# An antibody Fv against a Caldicellulosiruptor DUF86 protein

The binder covers a helical surface of a DUF86 domain-containing protein from Caldicellulosiruptor. Acidic side chains lie along one stretch of this surface, beside aromatic and aliphatic ones, with a lysine toward the edge.

Target sequence: MNEKYLEIVQKINELTSTMSEAFDHIMNVQIPQLRFEDSFYLLNDIIEAFFSISSALRVVQDEFDIESLQNTGNEFQERLSELLQMYKQPEAEKLLAKYQNEIMPVYEKWQRHLLSTINRYQA

Starting Fv, heavy and light variable domains: VH: QVQLVQSGAEVKKPGESVKVSCKASGYTFTRGNMHWVRQAPGQGLEWMGWINALIEVTQYNEKFKGRVTITADKSTSTAYMELSSLRSEDTAVYYCARSRKERTYWGQGTTVTVSS VL: DIQMTQSPSSLSASVGDRVTITCKASQNRYSHVAWYQQKPGKAPKLLISSAYNLASGVPSRFSGSGSGTDFTLTISSLQPEDFATYFCQQYGISLQTFGQGTKVEIK

Modelled complex:
């Protein structure tokens, strides 16, 4: 197994763990405390992490089937765009519902596809 | 290094439009939000809006309501700000700026002069 | 709209002086305030973010404090390169506003 491939897989695992922690913090701490600006900036970090993973996958795309992953990634990106629009007039109940009912299901679907794709080359 | 390079100075008449470009160099294009800020001669700084260039969501200062349009082209790593229906009070230096964590990068500024 | 009112609008000081600039927000901004330095003909340079966080490469003689509506930039010992105009900024999602600026001049 290529050492560069292993470094990229490790980076992706670290980024997704950080993204999951960030979503949890937004939903359980920041939004309930009406800390909308803080959650907006943490959401931007999540978006950056998502596109960093997408870029890393292109480096190793010969090693992975990324077509179906692009479909779930596009769905996740669409939900993130809708969420950013909601931050123009943030309301705690509407934001929490958007995160819990629409963002997290799509994120978790994308994350599961991603991890299953990259982890089949470990071991 | 991230570097923001803006288009050159413009001279316009009232009623015209101006479109200023801001090209990012380096591999880290569009991390964070891209902002546009202007400064009239001898005046303070005035925020015009931001774009998240990765997913192309924008926010504008209501003062410019309908006159400002901010766009981005990921393929050329370039952001744009267009200001329509120009007035003499729009004479200013226009800056693009990218803010991320503890770092802010500013373009060199673009002088726009609106004279009748 | 959220107003940011700086004071003083200008001041004269000598090298080595302690300089204090204040900024008042018309609404609670928590700690979402930044401070910038601008020299003539140049773009602004970030000094402080989140009211207290020193930006990378900024000398430790610069410090920020405050939360809510009252914010302060302090230069503990003014240096020749510190003669410039200083701006505070509140950075909200839907609106960002700058103070009018404080010009620091050599006495």
């Amino acid at each position: 197994m290529n050492e560069k491939y292993l470094e990229i897989v490790q980076k992706i695992n670290e980024l997704t763990s950080t993204m999951s922690e960030a979503f949890d913090h937004i939903m359980n701490v920041q939004i309930p405390q009406l800390r909308f600006e803080d959650s907006f900036y943490l959401l931007n970090d999540i978006i950056e992490a998502f596109f960093s993973i997408s870029s890393a996958l292109r480096v190793v795309q010969d090693e992975f089937d990324i077509e179906s992953l692009q479909n779930t990634g596009n769905e996740f990106q669409e939900r993130l765009s809708e969420l950013l629009q909601m931050y123009k007039q943030p309301e705690a109940e509407k934001l929490l519902a958007k995160y819990q009912n629409e963002i997290m299901p799509v994120y978790e679907k994308w994350q599961r596809h991603l991890l299953s794709t990259i982890n089949r080359y470990q071991a | 290094q991230v570097q923001l390079v803006q288009s050159g100075a413009e001279v316009k008449k009232p009623g015209e439009s101006v479109k200023v470009s801001c090209k990012a160099s380096g591999y880290t294009f569009t991390r964070g939000n891209m902002h546009w800020v202007r400064q009239a001669p001898g005046q303070g700084l005035e925020w015009m809006g931001w774009i998240n260039a990765l997913i192309e969501v924008t926010q504008y200062n209501e003062k410019f309501k309908g006159r400002v349009t901010i766009t981005a082209d990921k393929s050329t790593s370039t952001a744009y700000m267009e200001l329509s229906s120009l007035r003499s009070e729009d004479t200013a230096v226009y800056y693009c700026a990218r803010s991320r964590k503890e770092r802010t990068y500013w373009g060199q500024g673009t002088t726009v002069t609106v004279s009748s | 709209d959220i107003q940011m009112t700086q004071s003083p609008s200008s001041l004269s000081a000598s090298v080595g002086d302690r300089v204090t600039i204040t900024c008042k927000a018309s609404q609670n901004r928590y700690s979402h305030v930044a401070w910038y330095q601008q020299k003539p003909g140049k773009a602004p340079k970030l000094l402080i973010s989140s009211a207290y966080n020193l930006a990378s490469g900024v000398p430790s003689r610069f410090s920020g404090s405050g939360s809510g509506t009252d914010f302060t930039l302090t230069i503990s010992s003014l240096q020749p390169e510190d003669f410039a105009t200083y701006f505070c900024q509140q950075y909200g999602i839907s609106l960002q506003t700058f103070g009018q600026g404080t010009k620091v001049e050599i006495k």

Numbering runs sequentially along each chain shown and follows no antibody scheme. All structures here, and all judgments of whether binding rises, falls or holds, are computed rather than measured. Each variant is made from the template, the best design so far, and compared with it.

## The loops facing target E48 and E37

Assume heavy-chain R31K is introduced. Is binding expected to drop?

Prediction: No, it rises, and this variant becomes the template. In the first heavy-chain loop, lysine rests against target E48 as arginine did, keeping a positive charge beside the acid. Heavy-chain L54 now also touches E48, while light-chain Y91 loses a backbone hydrogen bond to target Y41. The slimmer side chain may let the loops settle differently, though the contacts give no clear cause.

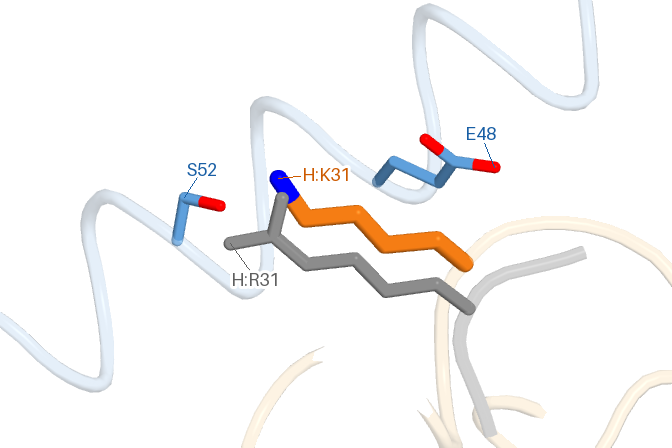
Heavy-chain R31K near target E48 and S52, with the old side chain gray, the new one orange and target residues blue. Here and below, any dashes link polar atoms that lie close in one sampled model; the text follows the consensus of the predictions, so the two can differ.

Does light-chain H32N tend to improve or spoil binding?

Prediction: It spoils it badly. In the template, this histidine of the first light-chain loop lies against target E37. With asparagine, the complex cannot be modelled reliably. The smaller amide may be a poor replacement for the ring's packing surface.

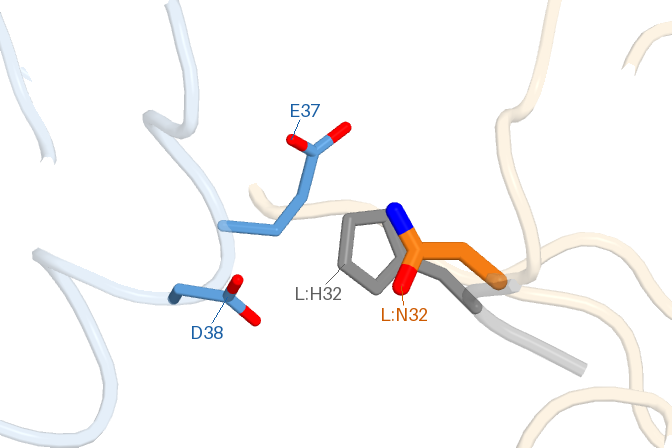
Light-chain H32N beside target E37 and D38.

Would heavy-chain G32A be preferred over the template for engaging the target?

Prediction: No, the template binds far better. Heavy-chain G32 hydrogen-bonds to target E48 through its backbone, and the alanine variant finds no dependable binding position. Even a methyl group may crowd this close approach or disfavor a backbone shape that glycine allows.

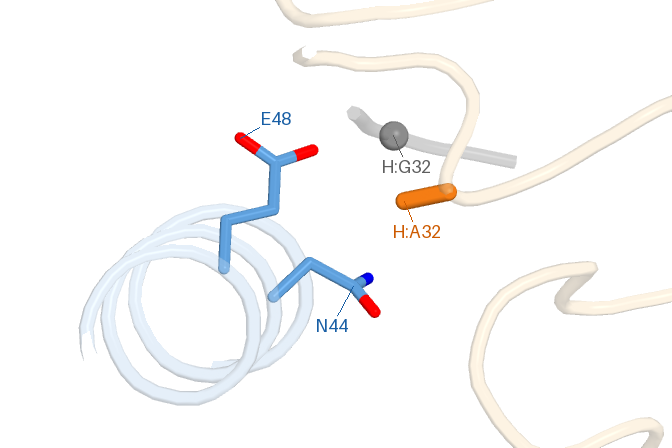
Heavy-chain G32A with target N44 and E48.

## The light-chain loops

Does light-chain S94A disrupt association with the target?

Prediction: Yes, severely. The serine, in the third light-chain loop, hydrogen-bonds to the backbone of target K88. Alanine lacks the hydroxyl, and its complex is uncertain, suggesting that this small polar link helps hold the loop in place.

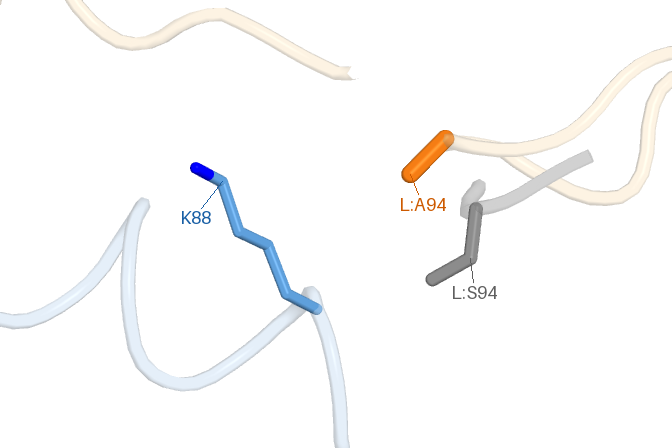
Light-chain S94A near target K88, with the variant laid onto the earlier design's pose.

Is light-chain Q96V likely to harm binding?

Prediction: Yes, greatly. This glutamine, in the same loop, has no consistent contact with the target, yet valine leaves the Fv without a convincing placement. The contacts do not explain the loss; glutamine may support the loop from within the antibody.

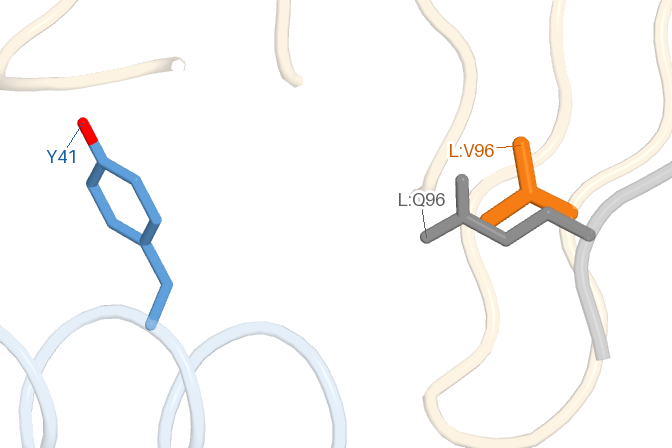
Light-chain Q96V near target Y41.

Suppose light-chain H32P is made. Should binding fall?

Prediction: Yes, steeply. Proline replaces the histidine that rests on target E37, and no reliable complex emerges. It constrains the backbone, but it also shares asparagine's lack of an aromatic ring, which could account for both results.

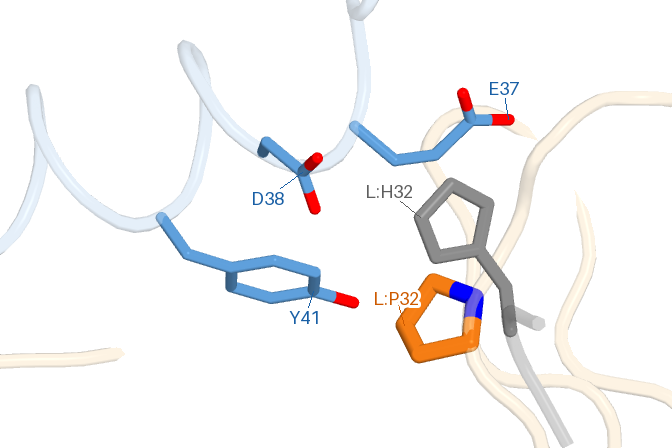
Light-chain H32P, laid onto the earlier design's pose, with target E37, D38 and Y41.

## Heavy-chain CDR2 near target L84 and K88

Does heavy-chain T58V help or hurt binding?

Prediction: It hurts a great deal. In the second heavy-chain loop (CDR2), the backbone of T58 hydrogen-bonds to target K88. Valine has a similar shape and could in principle keep that bond, yet its binding position is unresolved. The threonine hydroxyl may steady the local structure, which the target contacts alone cannot show.

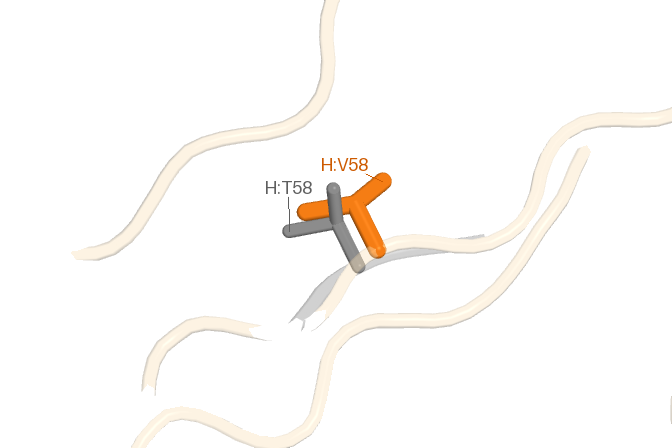
Heavy-chain T58V, with no target residue close enough to be drawn.

Would heavy-chain V57L engage the target better than the template does?

Prediction: No, the template is strongly favored. Heavy-chain V57 packs against target L84, and leucine yields no trustworthy complex. Both are hydrophobic, so leucine's extra length or different branching is a plausible cause.

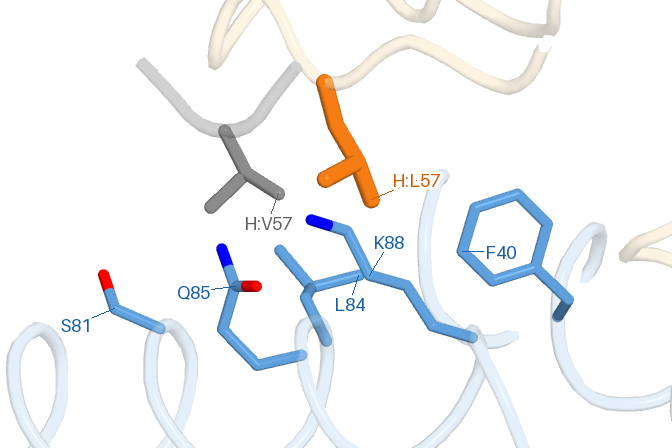
Heavy-chain V57L among target F40, S81, L84, Q85 and K88.

## Around target E37 and the hydrophobic surface

Does light-chain R29K interfere with association?

Prediction: Yes, severely. The arginine, in the first light-chain loop, forms a salt bridge with target E37. Lysine keeps the charge, but the Fv no longer docks convincingly. Arginine's reach and its broad guanidinium group, which offers several hydrogen bonds, may both matter.

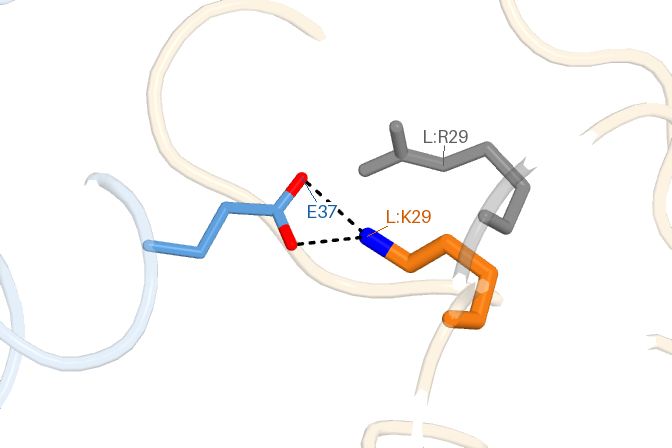
Light-chain R29K beside target E37.

Is heavy-chain I55S likely to be detrimental?

Prediction: Yes, highly so. This CDR2 isoleucine sits against target I47, F51 and S81. The serine variant has no reliable placement, probably because a small polar group cannot cover this largely hydrophobic patch.

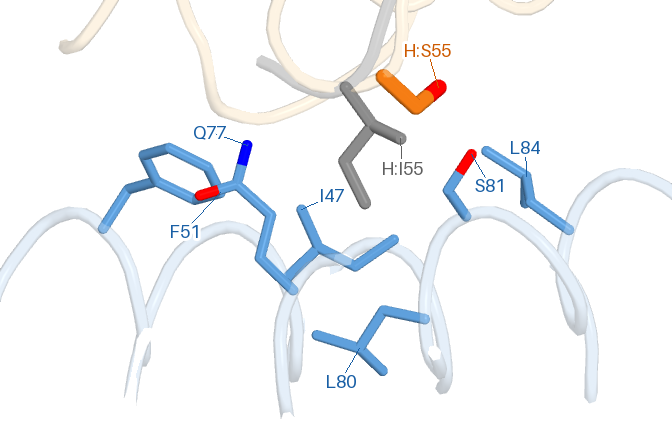
Heavy-chain I55S, laid onto the earlier design's pose, with target I47, F51, Q77, L80, S81 and L84.

Assume light-chain I93W is introduced. Is weaker binding expected?

Prediction: Yes, much weaker. From the third light-chain loop, isoleucine fits against target E37, F40 and Y87. With tryptophan the arrangement becomes uncertain. Its rigid double ring may be too large for the space between these residues.

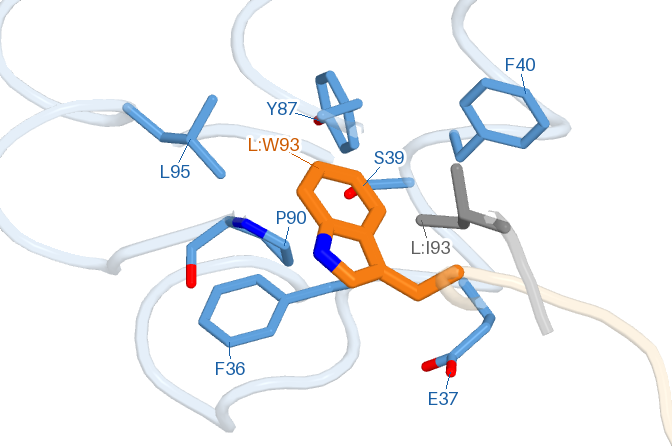
Light-chain I93W, laid onto the earlier design's pose, with target residues including F36, E37, F40 and Y87.

Does heavy-chain I55L tend to strengthen or weaken binding?

Prediction: It strengthens it greatly, and the variant becomes the template, with heavy-chain R31K retained. Leucine keeps the contacts with target I47 and F51 and exchanges S81 for Q77 and L80. Heavy-chain R100, in the third loop, also gains a salt bridge to target D45. Leucine is the same size as isoleucine but branches farther from the backbone, which may seat it better between the helices. Together with the serine result, this suggests a site that needs both hydrophobic bulk and a matching shape.

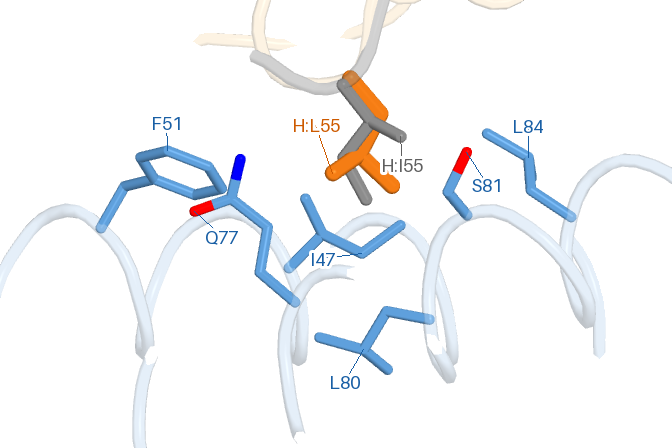
Heavy-chain I55L with target I47, F51, Q77, L80, S81 and L84.

## Facing target Y41 and F40

Would light-chain Y91K be preferred over the template?

Prediction: Yes, it binds better, and it joins heavy-chain R31K + I55L in the new template. The tyrosine, in the third light-chain loop, packs against target Y41, whereas lysine only grazes Y41 and E37. Direct contact therefore does not explain the gain. A positive charge may suit the acidic surroundings even without a steady salt bridge.

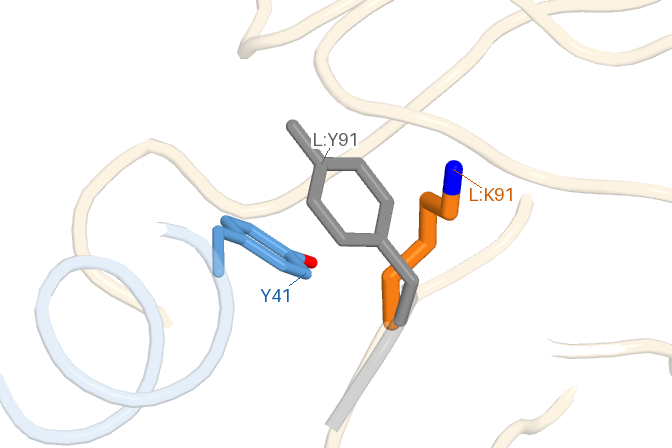
Light-chain Y91K near target Y41.

Does heavy-chain W50V disrupt the association?

Prediction: Yes, severely. At the start of CDR2, tryptophan lies against target F40. The valine variant cannot be placed with confidence, and its much smaller side chain probably leaves a gap where the aromatic rings met.

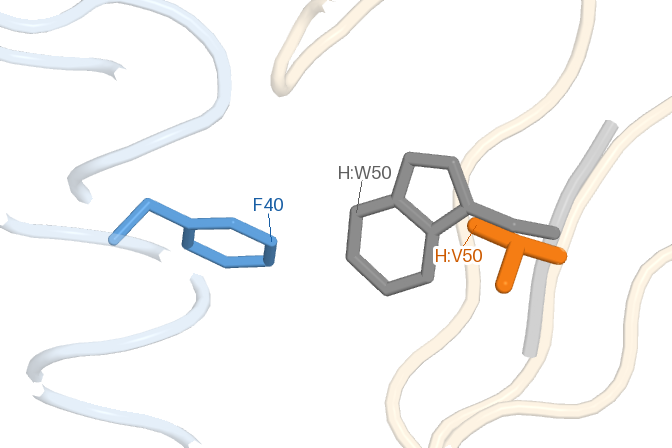
Heavy-chain W50V beside target F40.

## The flanks at target Q85 and E37

Is heavy-chain V57K likely to harm binding?

Prediction: Yes, greatly. Valine in the current template touches target L84 and Q85, and lysine keeps both contacts. Light-chain S94 gains packing against target K88, but heavy-chain T58 loses its backbone hydrogen bond to K88, and heavy-chain R100 loses its salt bridge to target E48. A long, charged side chain may shift the loop enough to disturb other contacts.

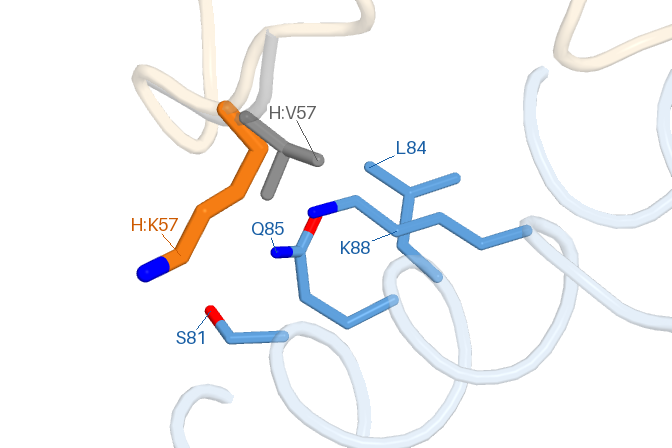
Heavy-chain V57K with target S81, L84, Q85 and K88.

Suppose heavy-chain V57T is made. Is binding expected to drop?

Prediction: Yes, sharply. Threonine also retains the contacts with target L84 and Q85. Heavy-chain N52 gains a hydrogen bond to target N44 and light-chain S94 packs against target K88, but the bond from the heavy-chain T58 backbone to K88 again disappears. Threonine is shaped like valine but polar. Taken with leucine and lysine, it suggests that this position needs to be both compact and nonpolar.

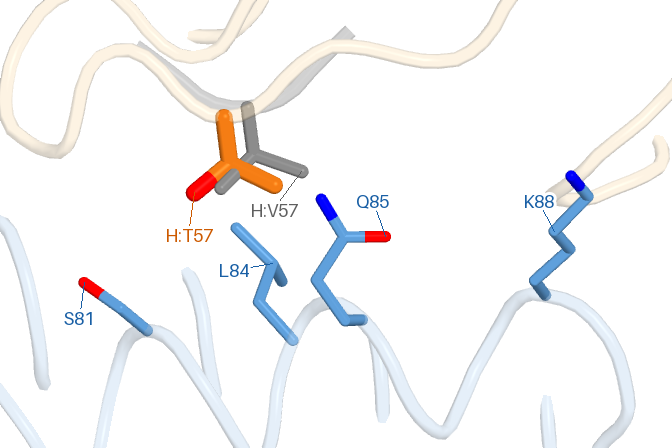
Heavy-chain V57T with target S81, L84, Q85 and K88.

Does light-chain R29N improve or spoil binding?

Prediction: It spoils it badly. The salt bridge to target E37 is lost, and the short, neutral asparagine makes no lasting target contact. Since lysine also fares poorly, the site appears to need arginine's geometry as well as its charge.

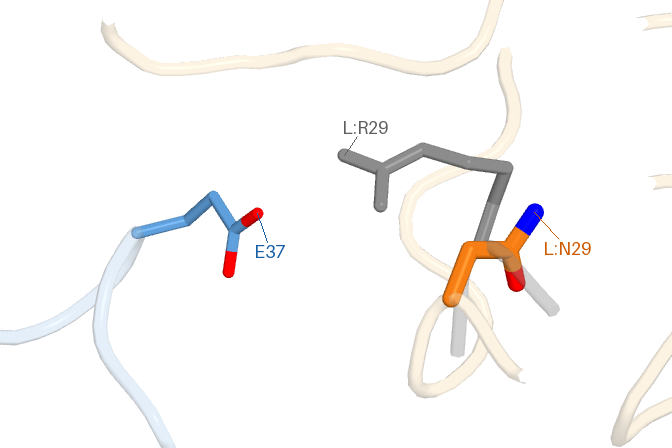
Light-chain R29N near target E37.

## What this target wants

The best design combines heavy-chain R31K + I55L with light-chain Y91K. Its interface is modelled with confidence, and it is predicted to bind far better than the starting Fv.

Final sequences: VH: QVQLVQSGAEVKKPGESVKVSCKASGYTFTKGNMHWVRQAPGQGLEWMGWINALLEVTQYNEKFKGRVTITADKSTSTAYMELSSLRSEDTAVYYCARSRKERTYWGQGTTVTVSS VL: DIQMTQSPSSLSASVGDRVTITCKASQNRYSHVAWYQQKPGKAPKLLISSAYNLASGVPSRFSGSGSGTDFTLTISSLQPEDFATYFCQQKGISLQTFGQGTKVEIK

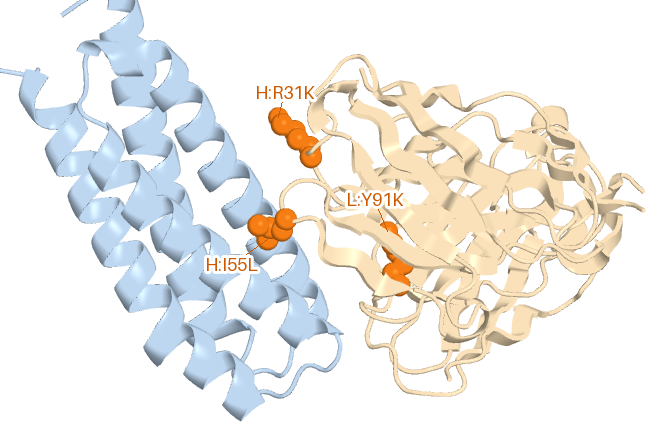
The whole final complex, with the target pale blue, the binder pale orange and side chains that differ from the start as orange spheres.

On the hydrophobic surface, the predictions favor closely fitted side chains. Heavy-chain L55 covers target I47, F51, Q77 and L80, heavy-chain V57 meets L84 and Q85, and heavy-chain W50 lies on F40. Light-chain I93 fits against target F36, E37, F40 and Y87. Heavy-chain N52, L54 and Q59 also pack at the interface, but no variant tests them.

Near the acids, the predictions favor positive charge, with the choice of residue depending on the position. Light-chain R29 forms a salt bridge with target E37, and the untested heavy-chain R100 forms one with E48, while lysine is preferred at heavy-chain 31 and light-chain 91. They also favor keeping heavy-chain G32 at target E48, light-chain H32 at E37, heavy-chain T58 and light-chain S94 at K88, and light-chain Q96 despite its lack of steady target contact.

The changes they disfavor are shrinking heavy-chain W50, enlarging heavy-chain G32 or V57 or light-chain I93, placing polar groups at heavy-chain 55 or 57, and removing the hydroxyls of heavy-chain T58 or light-chain S94. Chemical similarity is a poor guide here: arginine to lysine is predicted to help at heavy-chain 31 and to do great harm at light-chain 29.